Mutational analysis of a minibinder against a cupin domain-containing protein

The surface covered by the binder comprised a stretch of strand, a nearby loop and the C-terminal tail of the target, a cupin domain-containing protein from Pseudomonadota. The 82-residue minibinder met this surface with its first two helices. All structures and binding effects described here were predicted by computation, and none was measured.

Target sequence: MRAEVLLKTSASWDGKAYAAYPKGKPELTLLKITIPPHTNLPWHTHPMPNAAYVLSGSLTVEKKADGLQKPLRTGDTLPEMVGETHRGFTGDEAVELLVFYAGSPGMALSHPAD

Starting binder sequence: QEESVATYLIRMQMAYTEVWKALEGDEELRREAFRLFARYERRLLEAGRRSGNEDDEREARRILREFKREARRLVRRARRRR

This is the structural model for those sequences.
Amino acid sequence: MRAEVLLKTSASWDGKAYAAYPKGKPELTLLKITIPPHTNLPWHTHPMPNAAYVLSGSLTVEKKADGLQKPLRTGDTLPEMVGETHRGFTGDEAVELLVFYAGSPGMALSHPAD
Amino acid sequence: QEESVATYLIRMQMAYTEVWKALEGDEELRREAFRLFARYERRLLEAGRRSGNEDDEREARRILREFKREARRLVRRARRRR
């Protein structure tokens, strides 16, 4: 039997500390997402801690405020930002992700941002 | 090829972003758009709990179509209020 730590953090990928989990009863969501090549996803925020794991391909995440980018490839993890505007985009490769959201009933997983 | 429910969630988020932009300056209608999106997002995620069959994708496509119809009504209301 073997265990490997893929992610252990109290901060998002841009270095900002997470404030808290949502109050109330938890509602966990795990998505498996495929994004085609040459795709720019819309700018958005998340209201809860969330993290991704890249199953295959590549994706770049961009923070709107300062243009900071984080490239991701197969096997990488991403502790995503909470409350900060960001987007993901693909180049020549599609990406397949698992994304875990630590939410609460009544919360949307994302909000659009300008 | 059968697409996952999560693909339809991304498409719904993209449609919602366009609606959000179209409602700029109308806080009341933006609140309504958010409530609409949250309801349809929940329906879509609940449909996906049964993952991996044709019925799930057909239901997800229907949910997305319904969301788009309702969202267009909000945009029309905003235009009439101008």
């Amino acid at each position: 039997m073997r265990a490997e730590v893929l992610l252990k953090t109290s901060a998002s990928w841009d270095g900002k500390a997470y404030a808290a989990y949502p109050k109330g009863k938890p509602e966990l969501t795990l998505l498996k997402i495929t994004i085609p090549p040459h795709t720019n996803l819309p700018w958005h925020t998340h209201p809860m801690p969330n993290a991704a794991y890249v199953l295959s391909g590549s994706l770049t995440v961009e923070k709107k405020a300062d243009g900071l980018q984080k490239p991701l490839r197969t096997g990488d993890t991403l502790p995503e930002m909470v409350g900060e505007t960001h987007r993901g985009f693909t180049g020549d490769e599609a990406v397949e992700l698992l994304v875990f959201y630590a939410g609460s009933p009544g919360m949307a997983l994302s909000h659009p941002a300008d | 090829q059968e697409e996952s429910v999560a693909t339809y969630l991304i498409r719904m988020q993209m449609a919602y972003t366009e609606v959000w932009k179209a409602l700029e300056g109308d806080e009341e209608l933006r609140r309504e758009a958010f409530r609409l999106f949250a309801r349809y997002e929940r329906r879509l995620l609940e449909a996906g709990r049964r993952s991996g069959n044709e019925d799930d994708e057909r239901e997800a496509r229907r949910i997305l179509r319904e969301f788009k119809r309702e969202a267009r009504r909000l945009v029309r209301r905003a235009r009439r209020r101008r």

The starting binder served as the initial working design. Each variant was made from the working design and compared with it, and all mutations were in the binder.

The first variant combined E to R at position 24, in a loop, with R to E at position 31, in helix 2. Neither original residue had a steady contact with the target. The variant ranked higher and became the working design. Binder R24 grazed target D114, E31 made no lasting contact, and binder T17 gained packing against target P112. A positive charge near the acidic end of the target may have helped, although the two mutations were not tested separately.

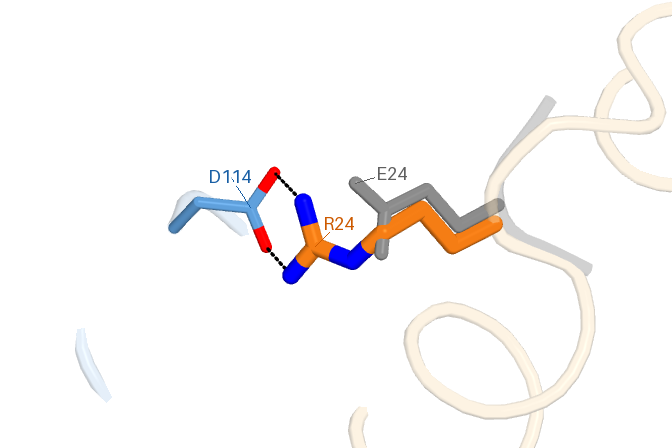
E to R at binder position 24 beside target D114, with the old side chain in gray, the new one in orange and the target in blue. Here and below, any dashes link polar atoms that lie close in one sampled model; the text follows the consensus of the predictions, so the two can differ.

In helix 2, E to N at position 41 replaced a glutamate that lay against target A108 and L109 and hydrogen-bonded to the L109 backbone. The predicted effect was strongly negative, and E41 was retained. The variant could not be placed on the target with confidence. Asparagine is shorter and uncharged, so it probably could not reproduce the backbone hydrogen bond.

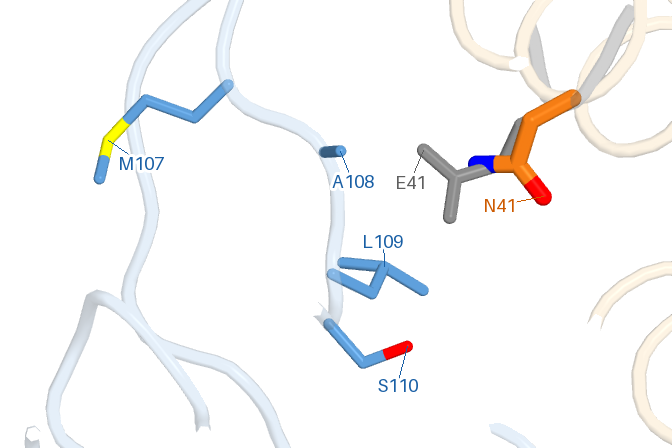
E to N at binder position 41, with the variant overlaid on the earlier design's pose, near target M107, A108, L109 and S110.

Binder Q13, in helix 1, formed a hydrogen bond with target S110. The mutation Q to F at position 13 scored above the working design and was carried forward. The phenylalanine rested against target P42, H44, S110, H111 and P112, bridging the loop and the tail. Proline and histidine rings are good partners for an aromatic side chain, and this broader packing likely outweighed the lost hydrogen bond.

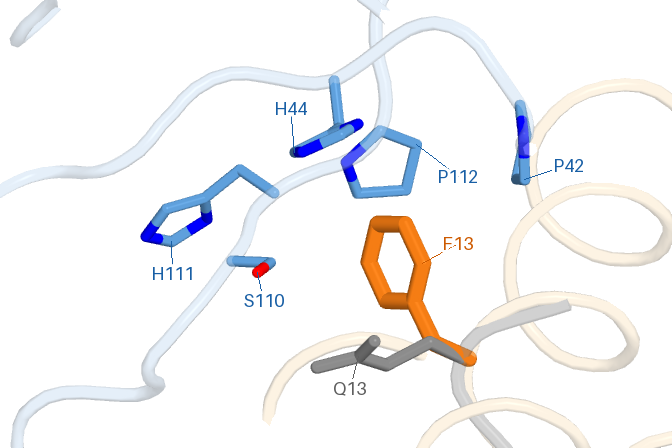
Q to F at binder position 13, shown with target P42, H44, S110, H111 and P112.

The mutation E to W at position 41 put an aromatic side chain in place of the glutamate that contacted target A108 and L109 and bonded to the L109 backbone. This variant ranked far lower and was set aside. No reliable binding arrangement emerged. Tryptophan offers ample packing surface, but it has no oxygen in its side chain to accept a hydrogen bond, and it may also have been too bulky here.

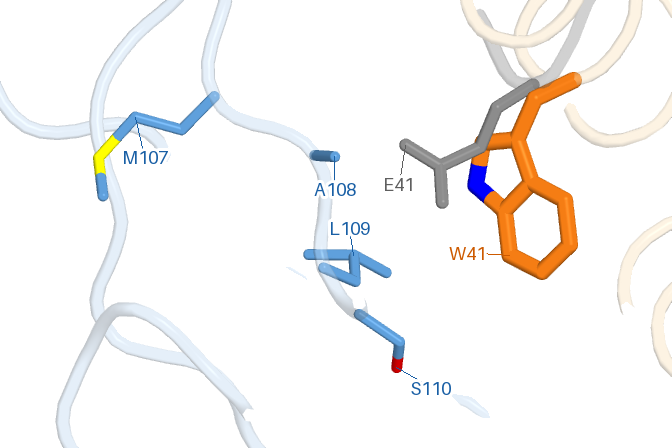
E to W at binder position 41, shown with target M107, A108, L109 and S110.

Another variant paired L to R at position 9 with E to S at position 41. In the working design, L9 of helix 1 lay against target L31, while E41 held its contacts with target A108 and L109. The pair was predicted to be highly damaging and was not kept. The position of the binder on the target was again uncertain. Serine may have been too short to reach the target backbone, and arginine brought charge to a nonpolar contact, so either mutation or both could have been responsible.

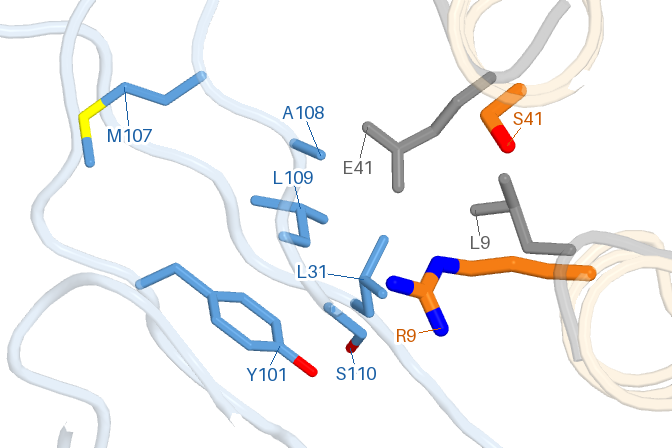
L to R at binder position 9 and E to S at position 41, shown with target L31, Y101, M107, A108, L109 and S110.

Binder L45, in helix 2, only brushed target T29, L31 and L109. With L to F at position 45, the variant scored below the working design, and leucine stayed. The phenylalanine packed more fully against the same residues, but binder E41 lost its packing on target L109. The larger ring may therefore have gained its contacts at the expense of its neighbor one helical turn away.

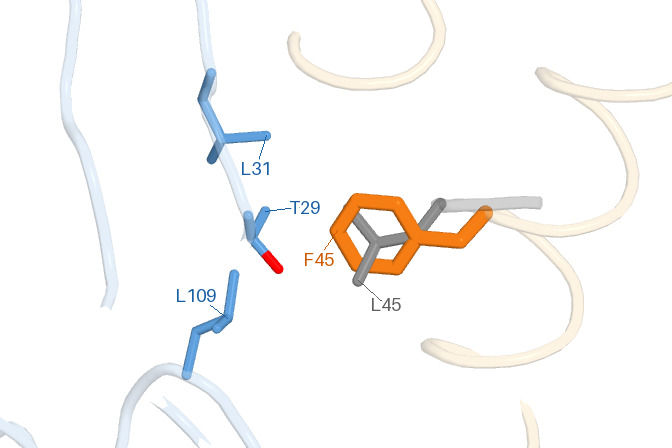
L to F at binder position 45, shown with target T29, L31 and L109.

Next, W to R at position 20 was combined with F to V at position 34. The tryptophan, in helix 1, covered target P112, A113 and D114, and the phenylalanine, in helix 2, contacted target A108 and H111. The variant ranked much lower, and both mutations were dropped. Binder R20 formed a salt bridge with target D114, whereas V34 had no stable contact. Binder R30 replaced R24 in a salt bridge to D114, and binder F37 gained contact with target P112, but binder F13 and T17 lost their packing on target H111 and P112, respectively. The new charge pairs apparently could not make up for the lost packing along the tail.

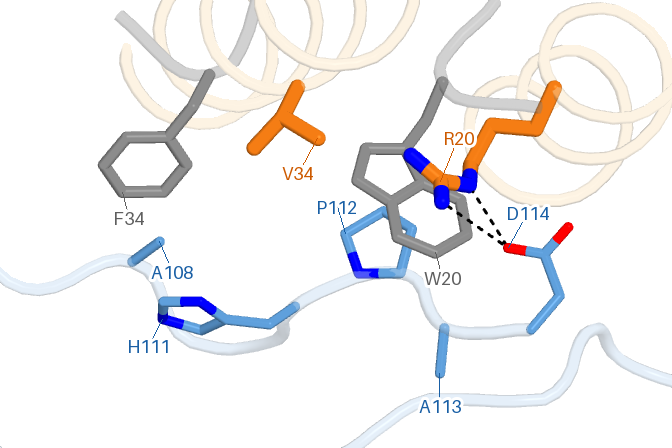
W to R at binder position 20 and F to V at position 34, shown with target A108, H111, P112, A113 and D114.

The mutation T to S at position 17 removed a methyl group from a helix 1 residue that touched target P42 and P112. It was predicted to be tolerated, ranking about level with the working design, which kept threonine. Serine still contacted P42 but no longer packed against P112, suggesting that this particular contact contributed little.

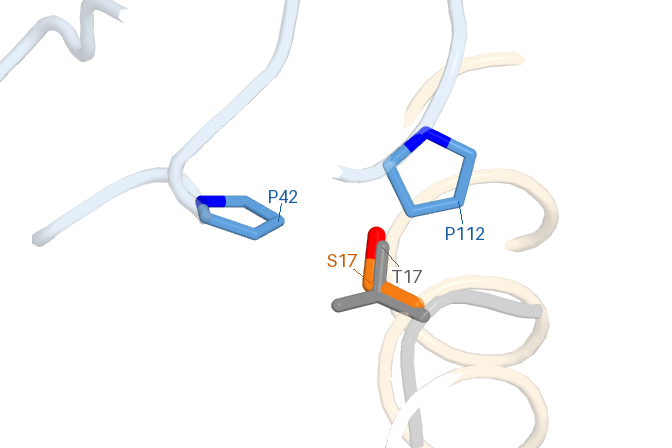
T to S at binder position 17, shown with target P42 and P112.

With E to L at position 41, an aliphatic side chain replaced the glutamate that packed against target A108 and L109 and hydrogen-bonded to the latter. The variant scored far below the working design and was discarded. It yielded no dependable placement on the target. Leucine could in principle suit these nonpolar neighbors, so the result pointed to the carboxylate and its backbone hydrogen bond as the likely requirement.

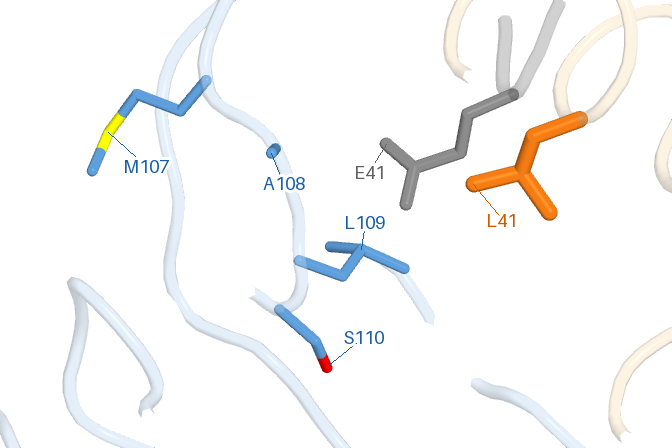
E to L at binder position 41, shown with target M107, A108, L109 and S110.

A further variant joined W to R at position 20 with F to M at position 34, replacing the tryptophan on target P112, A113 and D114 and the phenylalanine on target A108 and H111. Its predicted effect was strongly negative, leaving the working design unchanged. Binder R20 touched P112 and paired with D114, while M34 kept only the H111 contact. Binder R30 again took over from R24 as a partner of D114. Flexible side chains thus preserved some contacts, but seemed to be poor substitutes for one or both rings.

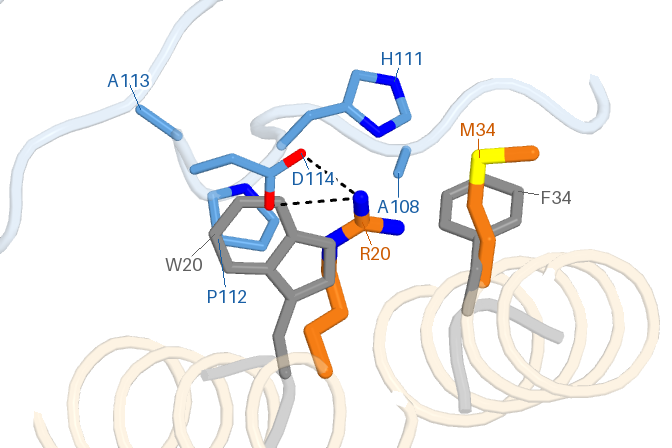
W to R at binder position 20 and F to M at position 34, shown with target A108, H111, P112, A113 and D114.

The reversion F to Q at position 13 was then tested together with W to R at position 20. Binder F13 had spanned target P42, H44 and S110 through P112, and W20 had covered target P112 through D114. This combination ranked far lower and was not adopted. Q13 regained its hydrogen bond to S110, and R20 formed a salt bridge with D114. Elsewhere, binder R30 displaced R24 at D114 and binder F37 reached P112, while binder T17 lost P112 and binder F34 lost target A108. Exchanging broad aromatic packing for isolated polar bonds was the probable cause, though the share of each mutation was unresolved.

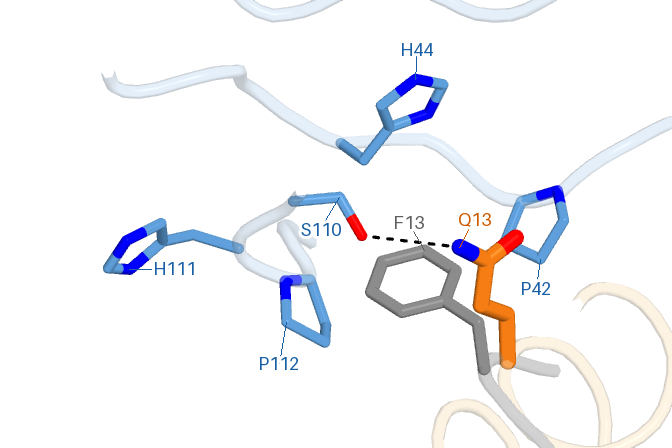
F to Q at binder position 13, shown with target P42, H44, S110, H111 and P112.

Near the start of helix 1, A to P at position 6 was paired with T to I at position 7. The alanine sat against target I33, and the threonine lightly touched target T34. The variant scored below the working design, and neither mutation was kept. Binder P6 contacted target K32 instead of I33, while I7 remained in marginal contact with T34. Proline lacks a backbone amide hydrogen and may have shifted the start of the helix, but its effect was not isolated.

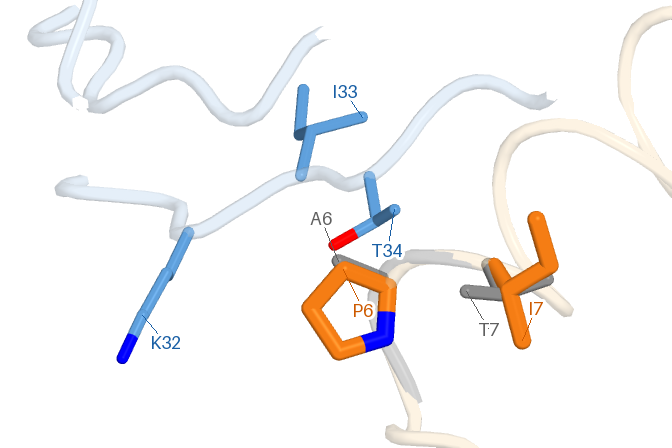
A to P at binder position 6 and T to I at position 7, shown with target K32, I33 and T34.

In helix 2, F to H at position 34 was introduced with A to V at position 38. The phenylalanine lay against target A108 and H111, and the alanine had no consistent target contact. The pair was predicted to be advantageous, and both mutations entered the working design. Binder H34 only skimmed A108 and H111, whereas V38 packed against target G106. Glycine leaves its backbone accessible, and valine plausibly filled the space above it, although the gain could not be assigned to either mutation alone.

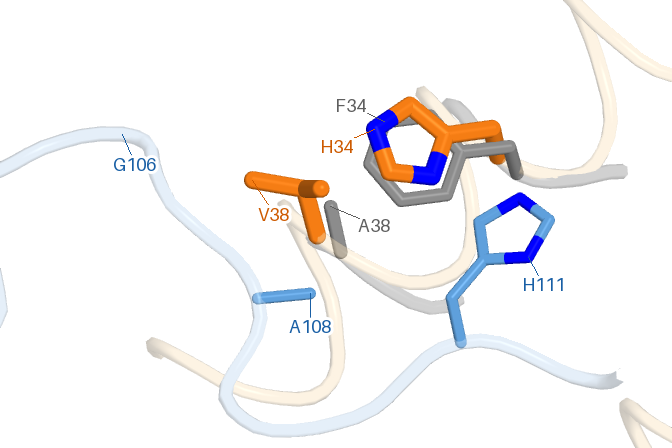
F to H at binder position 34 and A to V at position 38, shown with target G106, A108 and H111.

Binder S4, in the N-terminal loop, made only glancing contact with target K32. The mutation S to T at position 4 left the ranking essentially unchanged and was not carried forward. Threonine touched K32 just as lightly, consistent with a peripheral site where an extra methyl group mattered little.

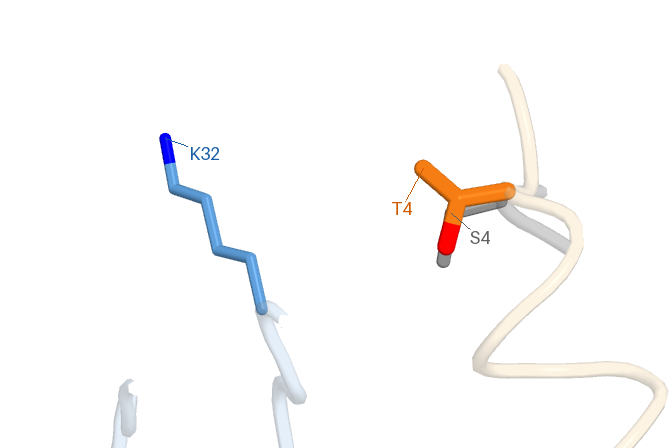
S to T at binder position 4, shown with target K32.

The mutation H to K at position 34 replaced the histidine that lightly contacted target A108 and H111. The variant ranked lower, so histidine remained. Lysine packed against H111 but no longer touched A108. These contacts did not clearly explain the result, although a flexible, positively charged side chain may have suited the site less well than a compact ring.

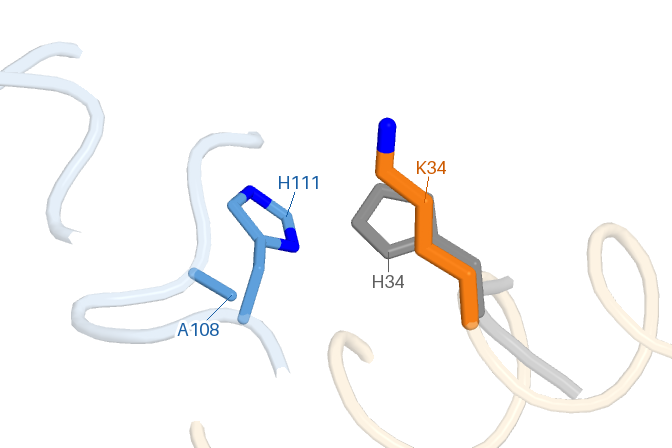
H to K at binder position 34, shown with target A108 and H111.

The mutation W to R at position 20 was also made alone, in a working design whose tryptophan lay across target H111, P112, A113 and D114. It was predicted to be severely damaging, and W20 was retained. Arginine kept the P112 packing, and both it and binder R30 formed salt bridges with D114. This mutation was thus sufficient for a large loss and probably contributed to the three paired variants that contained it. The tail appeared to favor the broad indole surface over additional charge pairing.

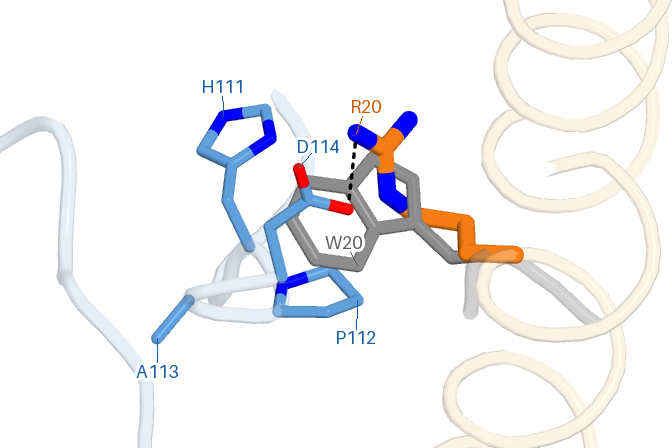
W to R at binder position 20, shown with target H111, P112, A113 and D114.

The best design overall carried Q to F at position 13, E to R at position 24, R to E at position 31, F to H at position 34 and A to V at position 38. It ranked far higher than the starting binder, and its interface was predicted with confidence.

Final binder sequence: QEESVATYLIRMFMAYTEVWKALRGDEELREEAHRLFVRYERRLLEAGRRSGNEDDEREARRILREFKREARRLVRRARRRR

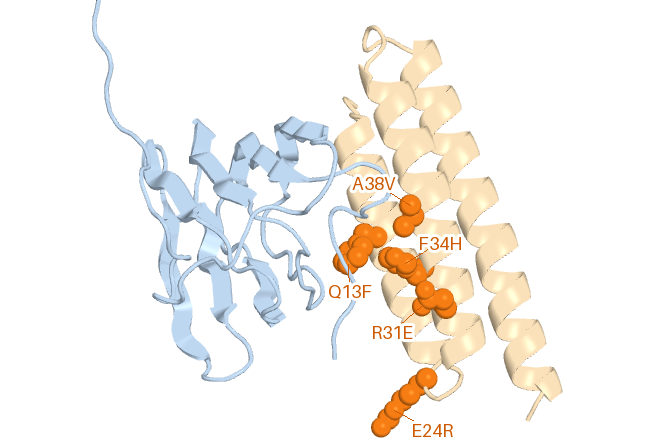
The whole final complex, with the target in pale blue, the binder in pale orange and the side chains that differ from the start as orange spheres.

Taken together, the predictions favored a binder that held the target's tail with aromatic packing and a backbone hydrogen bond. The clearest preferences were phenylalanine at position 13, between the target's P42 loop and its tail, tryptophan at position 20, over target H111 through D114, and glutamate at position 41, reaching the backbone of target L109. Valine at position 38, against target G106, was favored together with histidine at position 34, as was the pairing of R24 with E31 in the binder. Supporting contacts came from binder I10 on target I33, binder M14, Y16 and T17 around target P42 and P112, binder F37 on target A108, and a salt bridge from binder R42 to target E27. Of these supporting positions only 17 was varied, and it tolerated serine.

The predictions most strongly disfavored replacing binder E41 or trading W20 for arginine, even when new salt bridges formed. They also weighed against phenylalanine at position 45, lysine at position 34, and proline at position 6 combined with isoleucine at position 7.